# Side-chain swaps in a minibinder against a PPM-type phosphatase

The target was a PPM-type phosphatase domain-containing protein from Flavobacteriales.

Target sequence: MKSKVISHIGKRETNQDRILAKKIDTDSYLYLVADVMGGYDNGDIAAEMVIDSLTTFLSNSSEFNENVIQKVINKANLSLRQYQEQHQSKLGSTLGGILISGKTAKTFWVGDVKILHYSNGKLCFESKAHNLSNELSETENSNDSINLSKYNHIVTRSIQGDVKKSVPSYQKLNLNKGDKLFIYSDGLHNIIDPQTLQFLLNKGDSTDSLIATINQRLQKEASDNASLILVEDFD

Starting minibinder: GSRYVTVDVDLGDDGSASMAVNFDVSADDDEAYDIVLATLSVLGLSGDNEETRAYRRQLLRALIEARDRQRQ

This is the structural model for those sequences.
């Protein structure tokens, strides 16, 4: 198993995204992407605190299930709330995570960090972002009377000190040889789509060539911090 | 500054209607009002009565003030 990473500042003065790719015990690997929420102060502190809290907790855990993920996100919220109260400032971060043990990937997210799973050259899982469009579609069901696409970039969940606003989504995936996992921040949403990634994977070149293509697009088009982890070579 | 702002929405007696809404400060007043209506619909607080009209006014004011503050 190996991973490849992109970390691109875009047209920002600093890169406030945080990423982690770490073997946390003999048989387990953790991949995290944390993306700052716009409009909060000290966004890089929020992403860093979230990554550190999750990494520390999960590195000392003997189990990896949905309840453990909810507990660690709750603990990250407590840490951020204490910081906000102490400094009278607001902090917020989105989060995506993949924990791999054996042939299973336990995926989780809060907000719009994207997770993709490709098997046999075909997209078989795409994380459903926590945005107003997706939440509205679950409560509104009319025959195309609402243009939901205008709400796609309005994020509705984050880790920002209130557990009621940080409920994670969780999905367990079964991994096969040759599978690819992607996890990436919203800076890549307008740079490359899941169908273009599928085409590039099937083009038959190396994944190094794929990463080079994504980097070339980022160099030309990226306006925001963009972070991506590709995980491959299972078994 | 960031081109986005986040507004915390906490409504209902027990705080059961809770959301953090992050949106682009380029949104004009009509777009802000559309976001308010969509948010209240998701939270189950839609309709045309005195309570929901009060929620609309309260949330619209919050969004516009946050947007305008961030634009500076």
């Amino acid at each position: 198993m190996k991973s490849k990473v992109i970390s691109h500042i875009g047209k920002r003065e600093t890169n406030q995204d945080r990423i982690l790719a770490k073997k946390i015990d003999t048989d387990s690997y953790l991949y995290l992407v944390a993306d700052v929420m716009g409009g909060y102060d000290n966004g890089d502190i929020a992403a860093e605190m979230v990554i550190d809290s999750l990494t520390t907790f999960l590195s000392n855990s003997s189990e990896f299930n949905e309840n453990v993920i909810q507990k660690v996100i709750n603990k990250a919220n407590l840490s951020l709330r204490q910081y906000q109260e102490q400094h009278q400032s607001k902090l917020g971060s989105t989060l995506g995570g993949i924990l791999i043990s054996g042939k299973t990937a336990k995926t989780f997210w809060v907000g719009d960090v994207k997770i993709l799973h490709y098997s046999n050259g075909k997209l078989c899982f795409e994380s459903k972002a926590h945005n107003l469009s997706n939440e509205l579609s679950e409560t509104e069901n009319s025959n195309d009377s609402i243009n939901l696409s205008k709400y796609n970039h309005i994020v509705t969940r984050s880790i920002q000190g209130d557990v009621k606003k940080s409920v994670p989504s969780y999905q367990k995936l079964n991994l096969n040889k040759g599978d690819k996992l992607f996890i990436y921040s919203d800076g890549l949403h307008n740079i490359i789509d899941p169908q273009t990634l599928q085409f590039l994977l099937n083009k038959g070149d190396s994944t190094d060539s794929l990463i080079a293509t994504i980097n070339q697009r980022l160099q030309k088009e990226a306006s925001d911090n963009a972070s991506l982890i590709l995980v491959e070579d299972f078994d | 500054g960031s081109r986005y702002v986040t507004v915390d929405v906490d409504l209902g007696d027990d705080g059961s209607a809770s959301m953090a809404v992050n949106f682009d400060v380029s949104a004009d007043d009509d777009e802000a009002y559309d976001i308010v209506l969509a948010t209240l619909s998701v939270l189950g607080l839609s309709g045309d009565n005195e309570e929901t009209r009060a929620y609309r006014r309260q949330l619209l004011r919050a969004l516009i003030e946050a947007r305008d503050r961030q634009r500076q």

All structures and binding outcomes here were predicted from modelled interfaces, and none was measured.

## V5A

V5, on the binder's first strand, only grazed target G38 and G39. The V5A variant outperformed the starting design in predicted binding and became the running best. A5 stayed just as peripheral, while binder Q70 settled against target G39 and binder D8 lost a hydrogen bond to target Q160. These contacts did not clearly explain the gain.

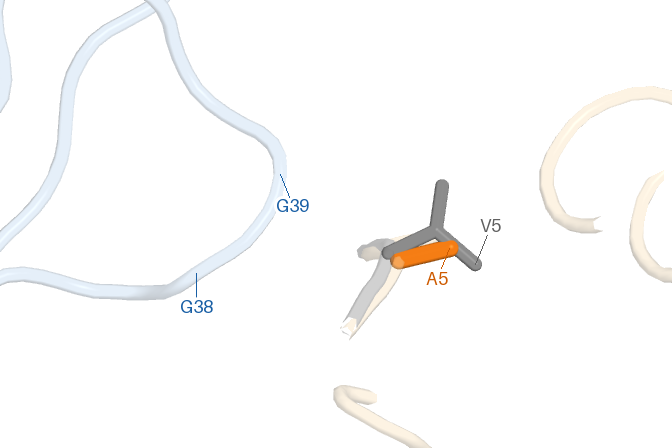
V5A near target G38 and G39, with the old side chain gray, the new one orange and target residues blue. The close-ups each come from a single predicted structure, whose polar contacts are dashed; some don't hold up in repeat predictions, and the text doesn't count them.

## T39Y

Binder T39, in the first helix, lightly touched target L132. Introducing T39Y sharply lowered predicted affinity, and T39 was kept. No reliable bound arrangement emerged. A tyrosine ring may have been too bulky beside the target's helix.

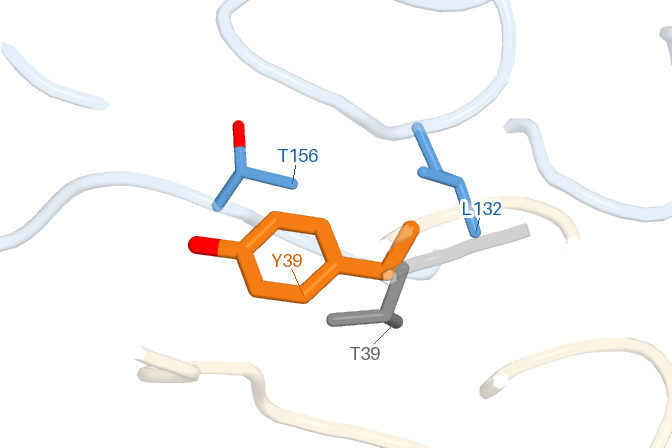
T39Y with target L132 and T156.

## Q70H

Binder Q70, in the second helix, rested against target G39. When Q70H was examined, modelled binding was greatly diminished, leaving the running best unchanged. The binder could not be placed with confidence, so the cause remained unclear.

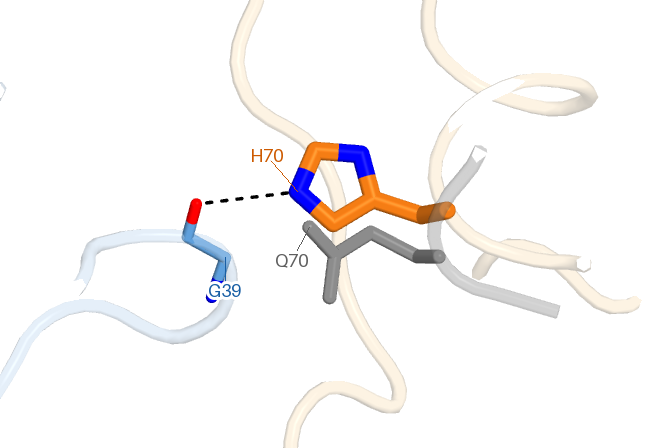
Q70H beside target G39.

## N22E

On the binder's second strand, N22 contacted target M37, hydrogen-bonded to the backbone of G38 and paired backbone to backbone with V155. Incorporating N22E severely reduced predicted affinity, and the swap was dropped. The complex had no dependable geometry. Glutamate is longer than asparagine, charged and without a side-chain hydrogen-bond donor, so it probably suited these target loops poorly.

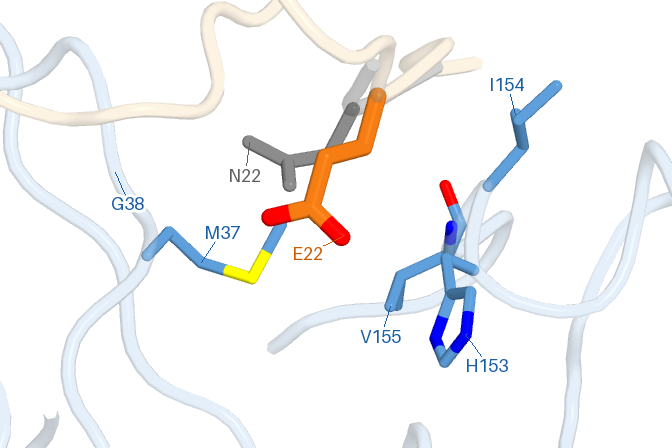
N22E laid onto the earlier design's pose, with target M37, G38 and V155.

## V9Y and A20Q

Binder V9, on the first strand, brushed target K165, while A20, on the second, lay against that same lysine. The predicted change in binding for V9Y with A20Q was a decrease, and neither was retained.

Y9 remained marginal. Q20 contacted target T156, R157 and K165 and hydrogen-bonded to S158 and Q160. Binder V21 gained contact with target I154, and binder Q70 lost its packing against G39. The new hydrogen bonds may not have repaid the cost of stripping water from glutamine, though Y9 could also have been responsible.

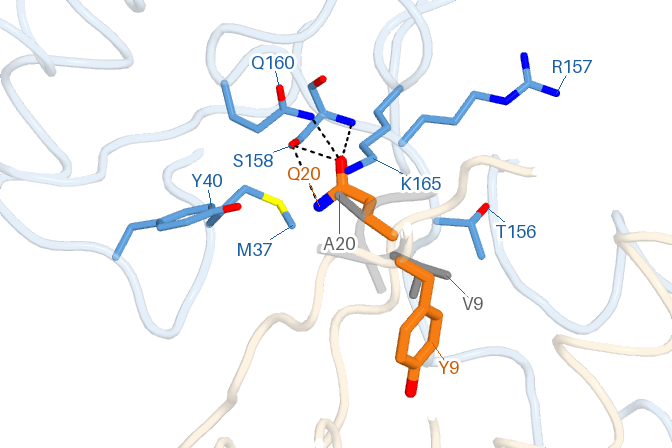
A20Q and V9Y with target T156, R157, S158, Q160 and K165.

## A20V

Binder A20, still against target K165, was next changed alone. The A20V variant's modelled binding surpassed that of the running best, and it was carried forward with V5A.

V20 kept the K165 contact, nestled against target T156 and formed a backbone-to-backbone hydrogen bond with it. Valine favors strand conformations, so it plausibly steadied this pairing while adding a little nonpolar surface. Binder Q70 lost its packing against target G39, suggesting that contact was dispensable.

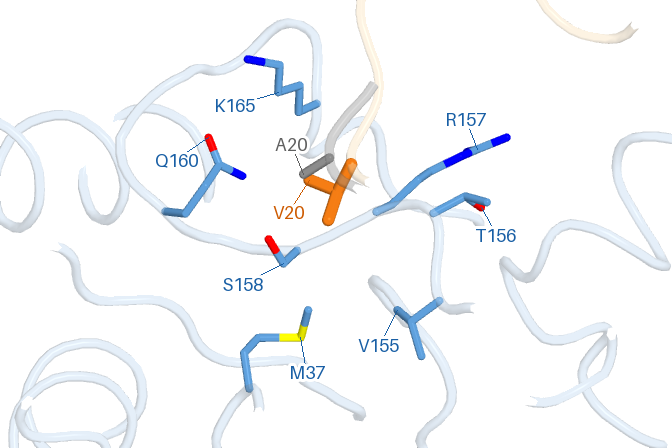
A20V with target T156, R157 and K165.

## D24P and S41R

Binder D24, on the second strand, had no consistent target partner, and S41, in the first helix, skimmed target L136, T139 and N141. Introducing D24P and S41R raised predicted affinity, and both joined the running best.

R41 lay against target L136 and formed a salt bridge with E140, whereas P24 still lacked a steady contact. Arginine's long stem and charged tip seemed suited to a leucine with an acidic neighbor. Proline may also have helped by stiffening the binder, and the two effects were not separated.

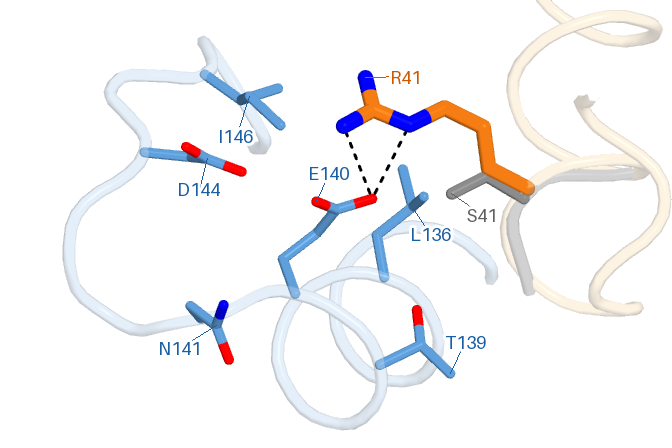
S41R with target L136, T139, E140 and N141.

## V20F and N22I

In the running best, binder V20 contacted target T156, R157 and K165, and N22 contacted M37, G38 and V155. When V20F and N22I were examined together, computed binding fell steeply, and both were discarded.

F20 touched target Q160 and K165 but lost the backbone bond to T156. I22 kept the M37 and V155 contacts but lost the hydrogen bond to G38. Among other shifts, binder D8 moved its salt bridge from target K90 to K165. An oversized ring, the missing amide or both could have loosened the strand.

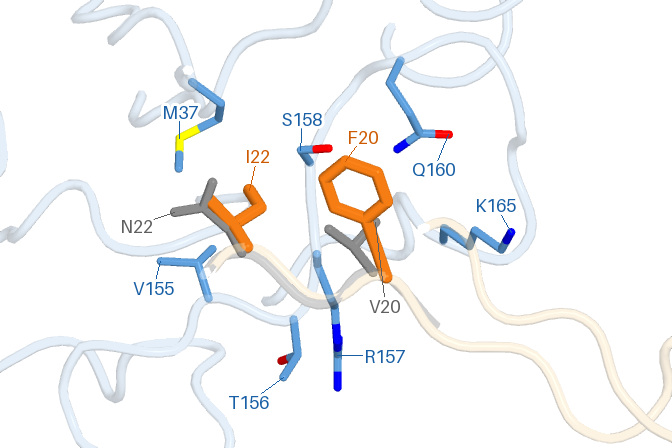
V20F and N22I with target M37, V155, T156, Q160 and K165.

## R41K and Q70V

Binder R41 engaged target L136 and E140, while Q70 now only grazed G39. Incorporating R41K and Q70V left predicted affinity about the same, and the running best stood.

K41 contacted target L136 and N141 without the salt bridge, and V70 rested on G39 and Y40. Binder Y4 gained a hydrogen bond to the backbone of target H153, while binder T6 exchanged G38 and Y40 for K90. Either the salt bridge mattered little or gains elsewhere offset its loss.

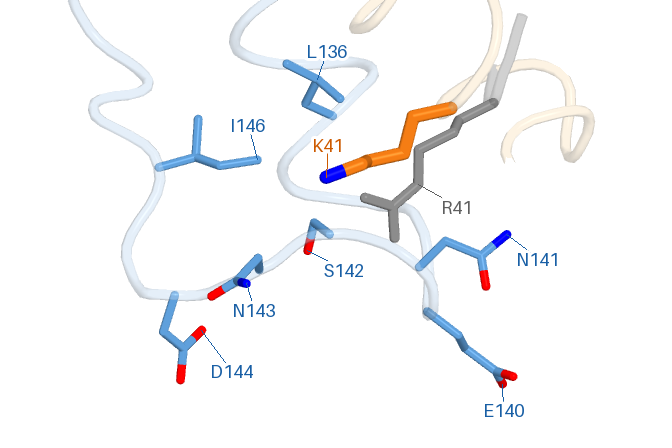
R41K with target L136, E140 and N141.

## P24I

Binder P24 made no lasting contact with the target. The modelled change in binding for P24I was a large decrease, so proline stayed. No trustworthy complex was obtained, and contacts offered no explanation. Proline's constrained backbone may have helped shape this part of the second strand.

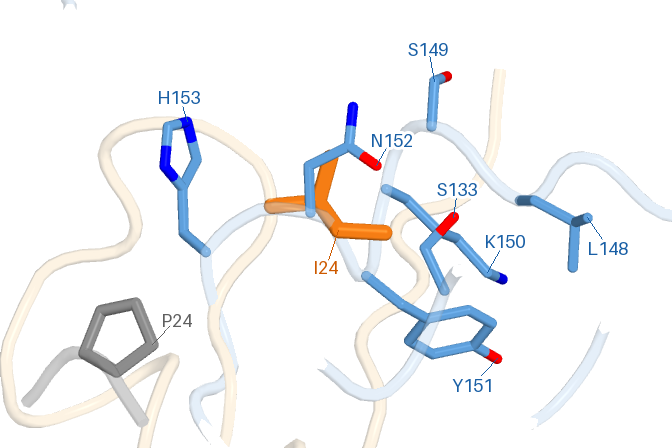
P24I laid onto the earlier design's pose, near target K150, Y151, N152 and H153.

## S18D and V21S

On the binder's second strand, S18 lay against target K164, and V21 brushed I154 and V155. The variant with S18D and V21S fell far short of the running best in predicted binding and was set aside.

D18 sat near the like charge of target D162, S21 remained peripheral, and binder N22 lost its hydrogen bond to target G38. Charge repulsion was one plausible cause, and serine's weaker preference for strands was another.

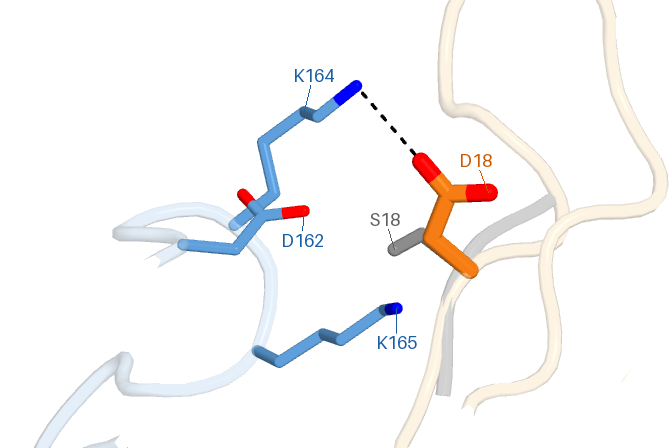
S18D with target D162, K164 and K165.

## Y4S and N22R

Binder Y4, on the first strand, rested on target G38 and paired with the backbone of G39, while N22 linked M37, G38 and V155. Introducing Y4S and N22R greatly lowered expected affinity, and neither was kept. The binder's placement became uncertain. Losing the ring or crowding arginine into the asparagine's site could each have disturbed the fit around target G38.

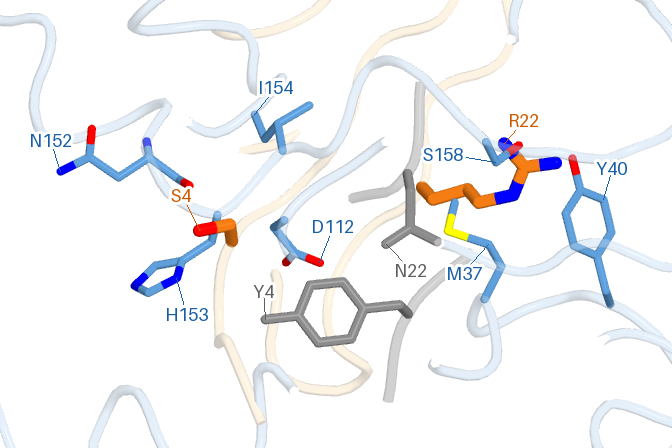
N22R and Y4S laid onto the earlier design's pose, with target M37, Y40, H153 and I154.

## V20S and V42Y

Binder V20 sat against target T156, R157 and K165, and V42, in the first helix, against E135 and L136. With V20S and V42Y examined together, predicted binding was much diminished, so both valines stayed.

S20 made only glancing contacts and lost the backbone bond to target T156. Y42 kept its helical partners and added T139. The weakened strand pairing seemed a likely cause, although a penalty from tyrosine's bulk could not be excluded.

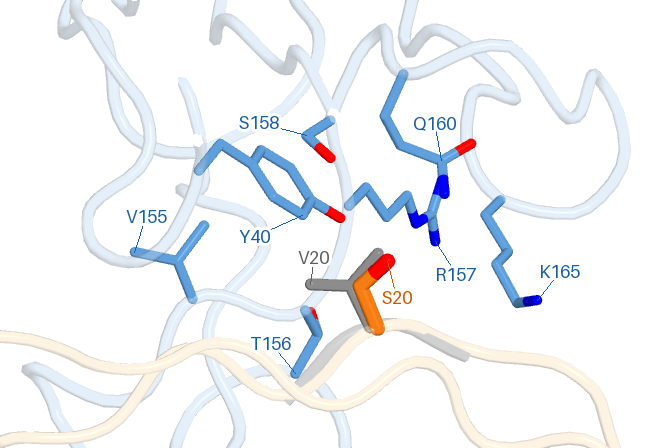
V20S with target V155, T156, S158 and K165.

## R3W and S18W

Binder R3, in the opening loop, lightly touched target R12, and S18 contacted K164. Incorporating R3W and S18W strongly reduced computed affinity, and the pair was dropped. No convincing binding mode remained. Either tryptophan might have been too large for its surroundings.

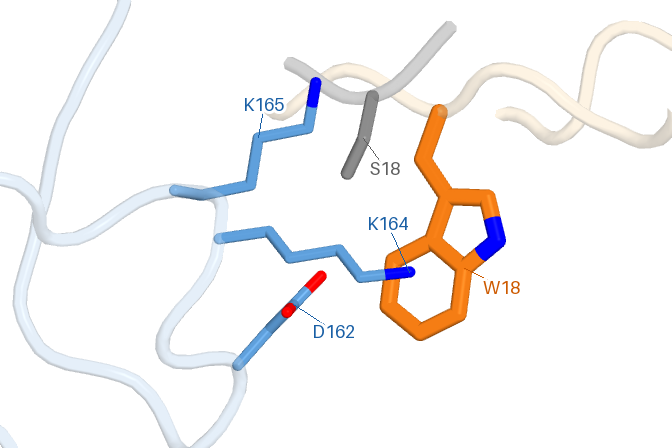
S18W with target D162, K164 and K165.

## A5S

Binder A5 skimmed target G38 and G39. The predicted change in binding for A5S was essentially none, and alanine was retained. S5 touched the same glycines just as lightly, although binder Y4 lost its packing on G38. With both alanine and serine faring well relative to valine, small size may have mattered more than polarity.

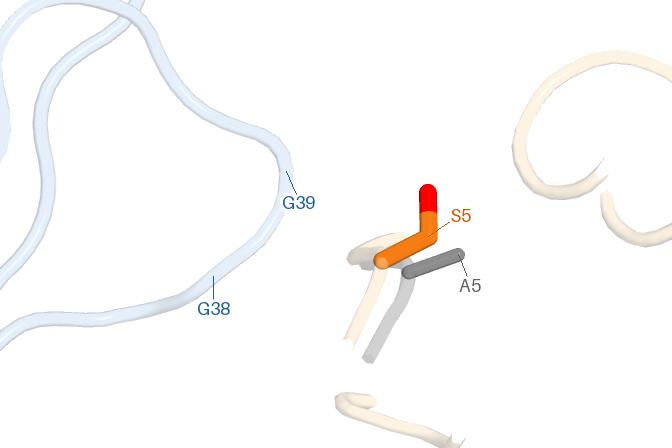
A5S near target G38 and G39.

## The overall best: V5A, A20V, D24P and S41R

The best design carried these four swaps. Its predicted binding was far better than the starting design's, and its interface was modelled with confidence.

Final sequence: GSRYATVDVDLGDDGSASMVVNFPVSADDDEAYDIVLATLRVLGLSGDNEETRAYRRQLLRALIEARDRQRQ

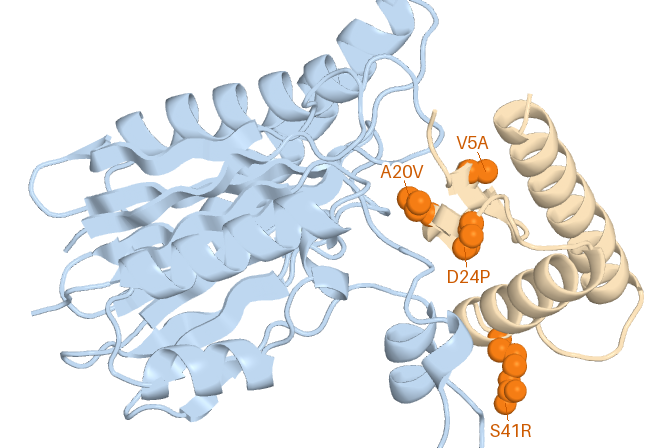
The whole final complex, with the target pale blue, the binder pale orange and side chains that differ from the start as orange spheres.

## What this target wants from a binder

The predictions favored strands that paired with the target's loop backbones: binder Y4 with G39, V20 with T156 and N22 with V155. Compact, branched valine did best at position 20, where glutamine, phenylalanine and serine appeared only in poorer double swaps. At position 22, asparagine also reached target G38, and every variant replacing it fared far worse.

Along the binder's first helix, the favored design set nonpolar I35, A38 and V42 against target L132, L136, Y151 and I154. Salt bridges from binder D34 to K150 and R41 to E140 flanked them, though lysine at 41 was tolerated in a double swap.

The predictions also favored a small residue at binder position 5 and proline over isoleucine at 24, despite little direct contact. They argued against tyrosine at 39, histidine at 70 and, on the weaker evidence of double swaps, an acidic or bulky residue at 18.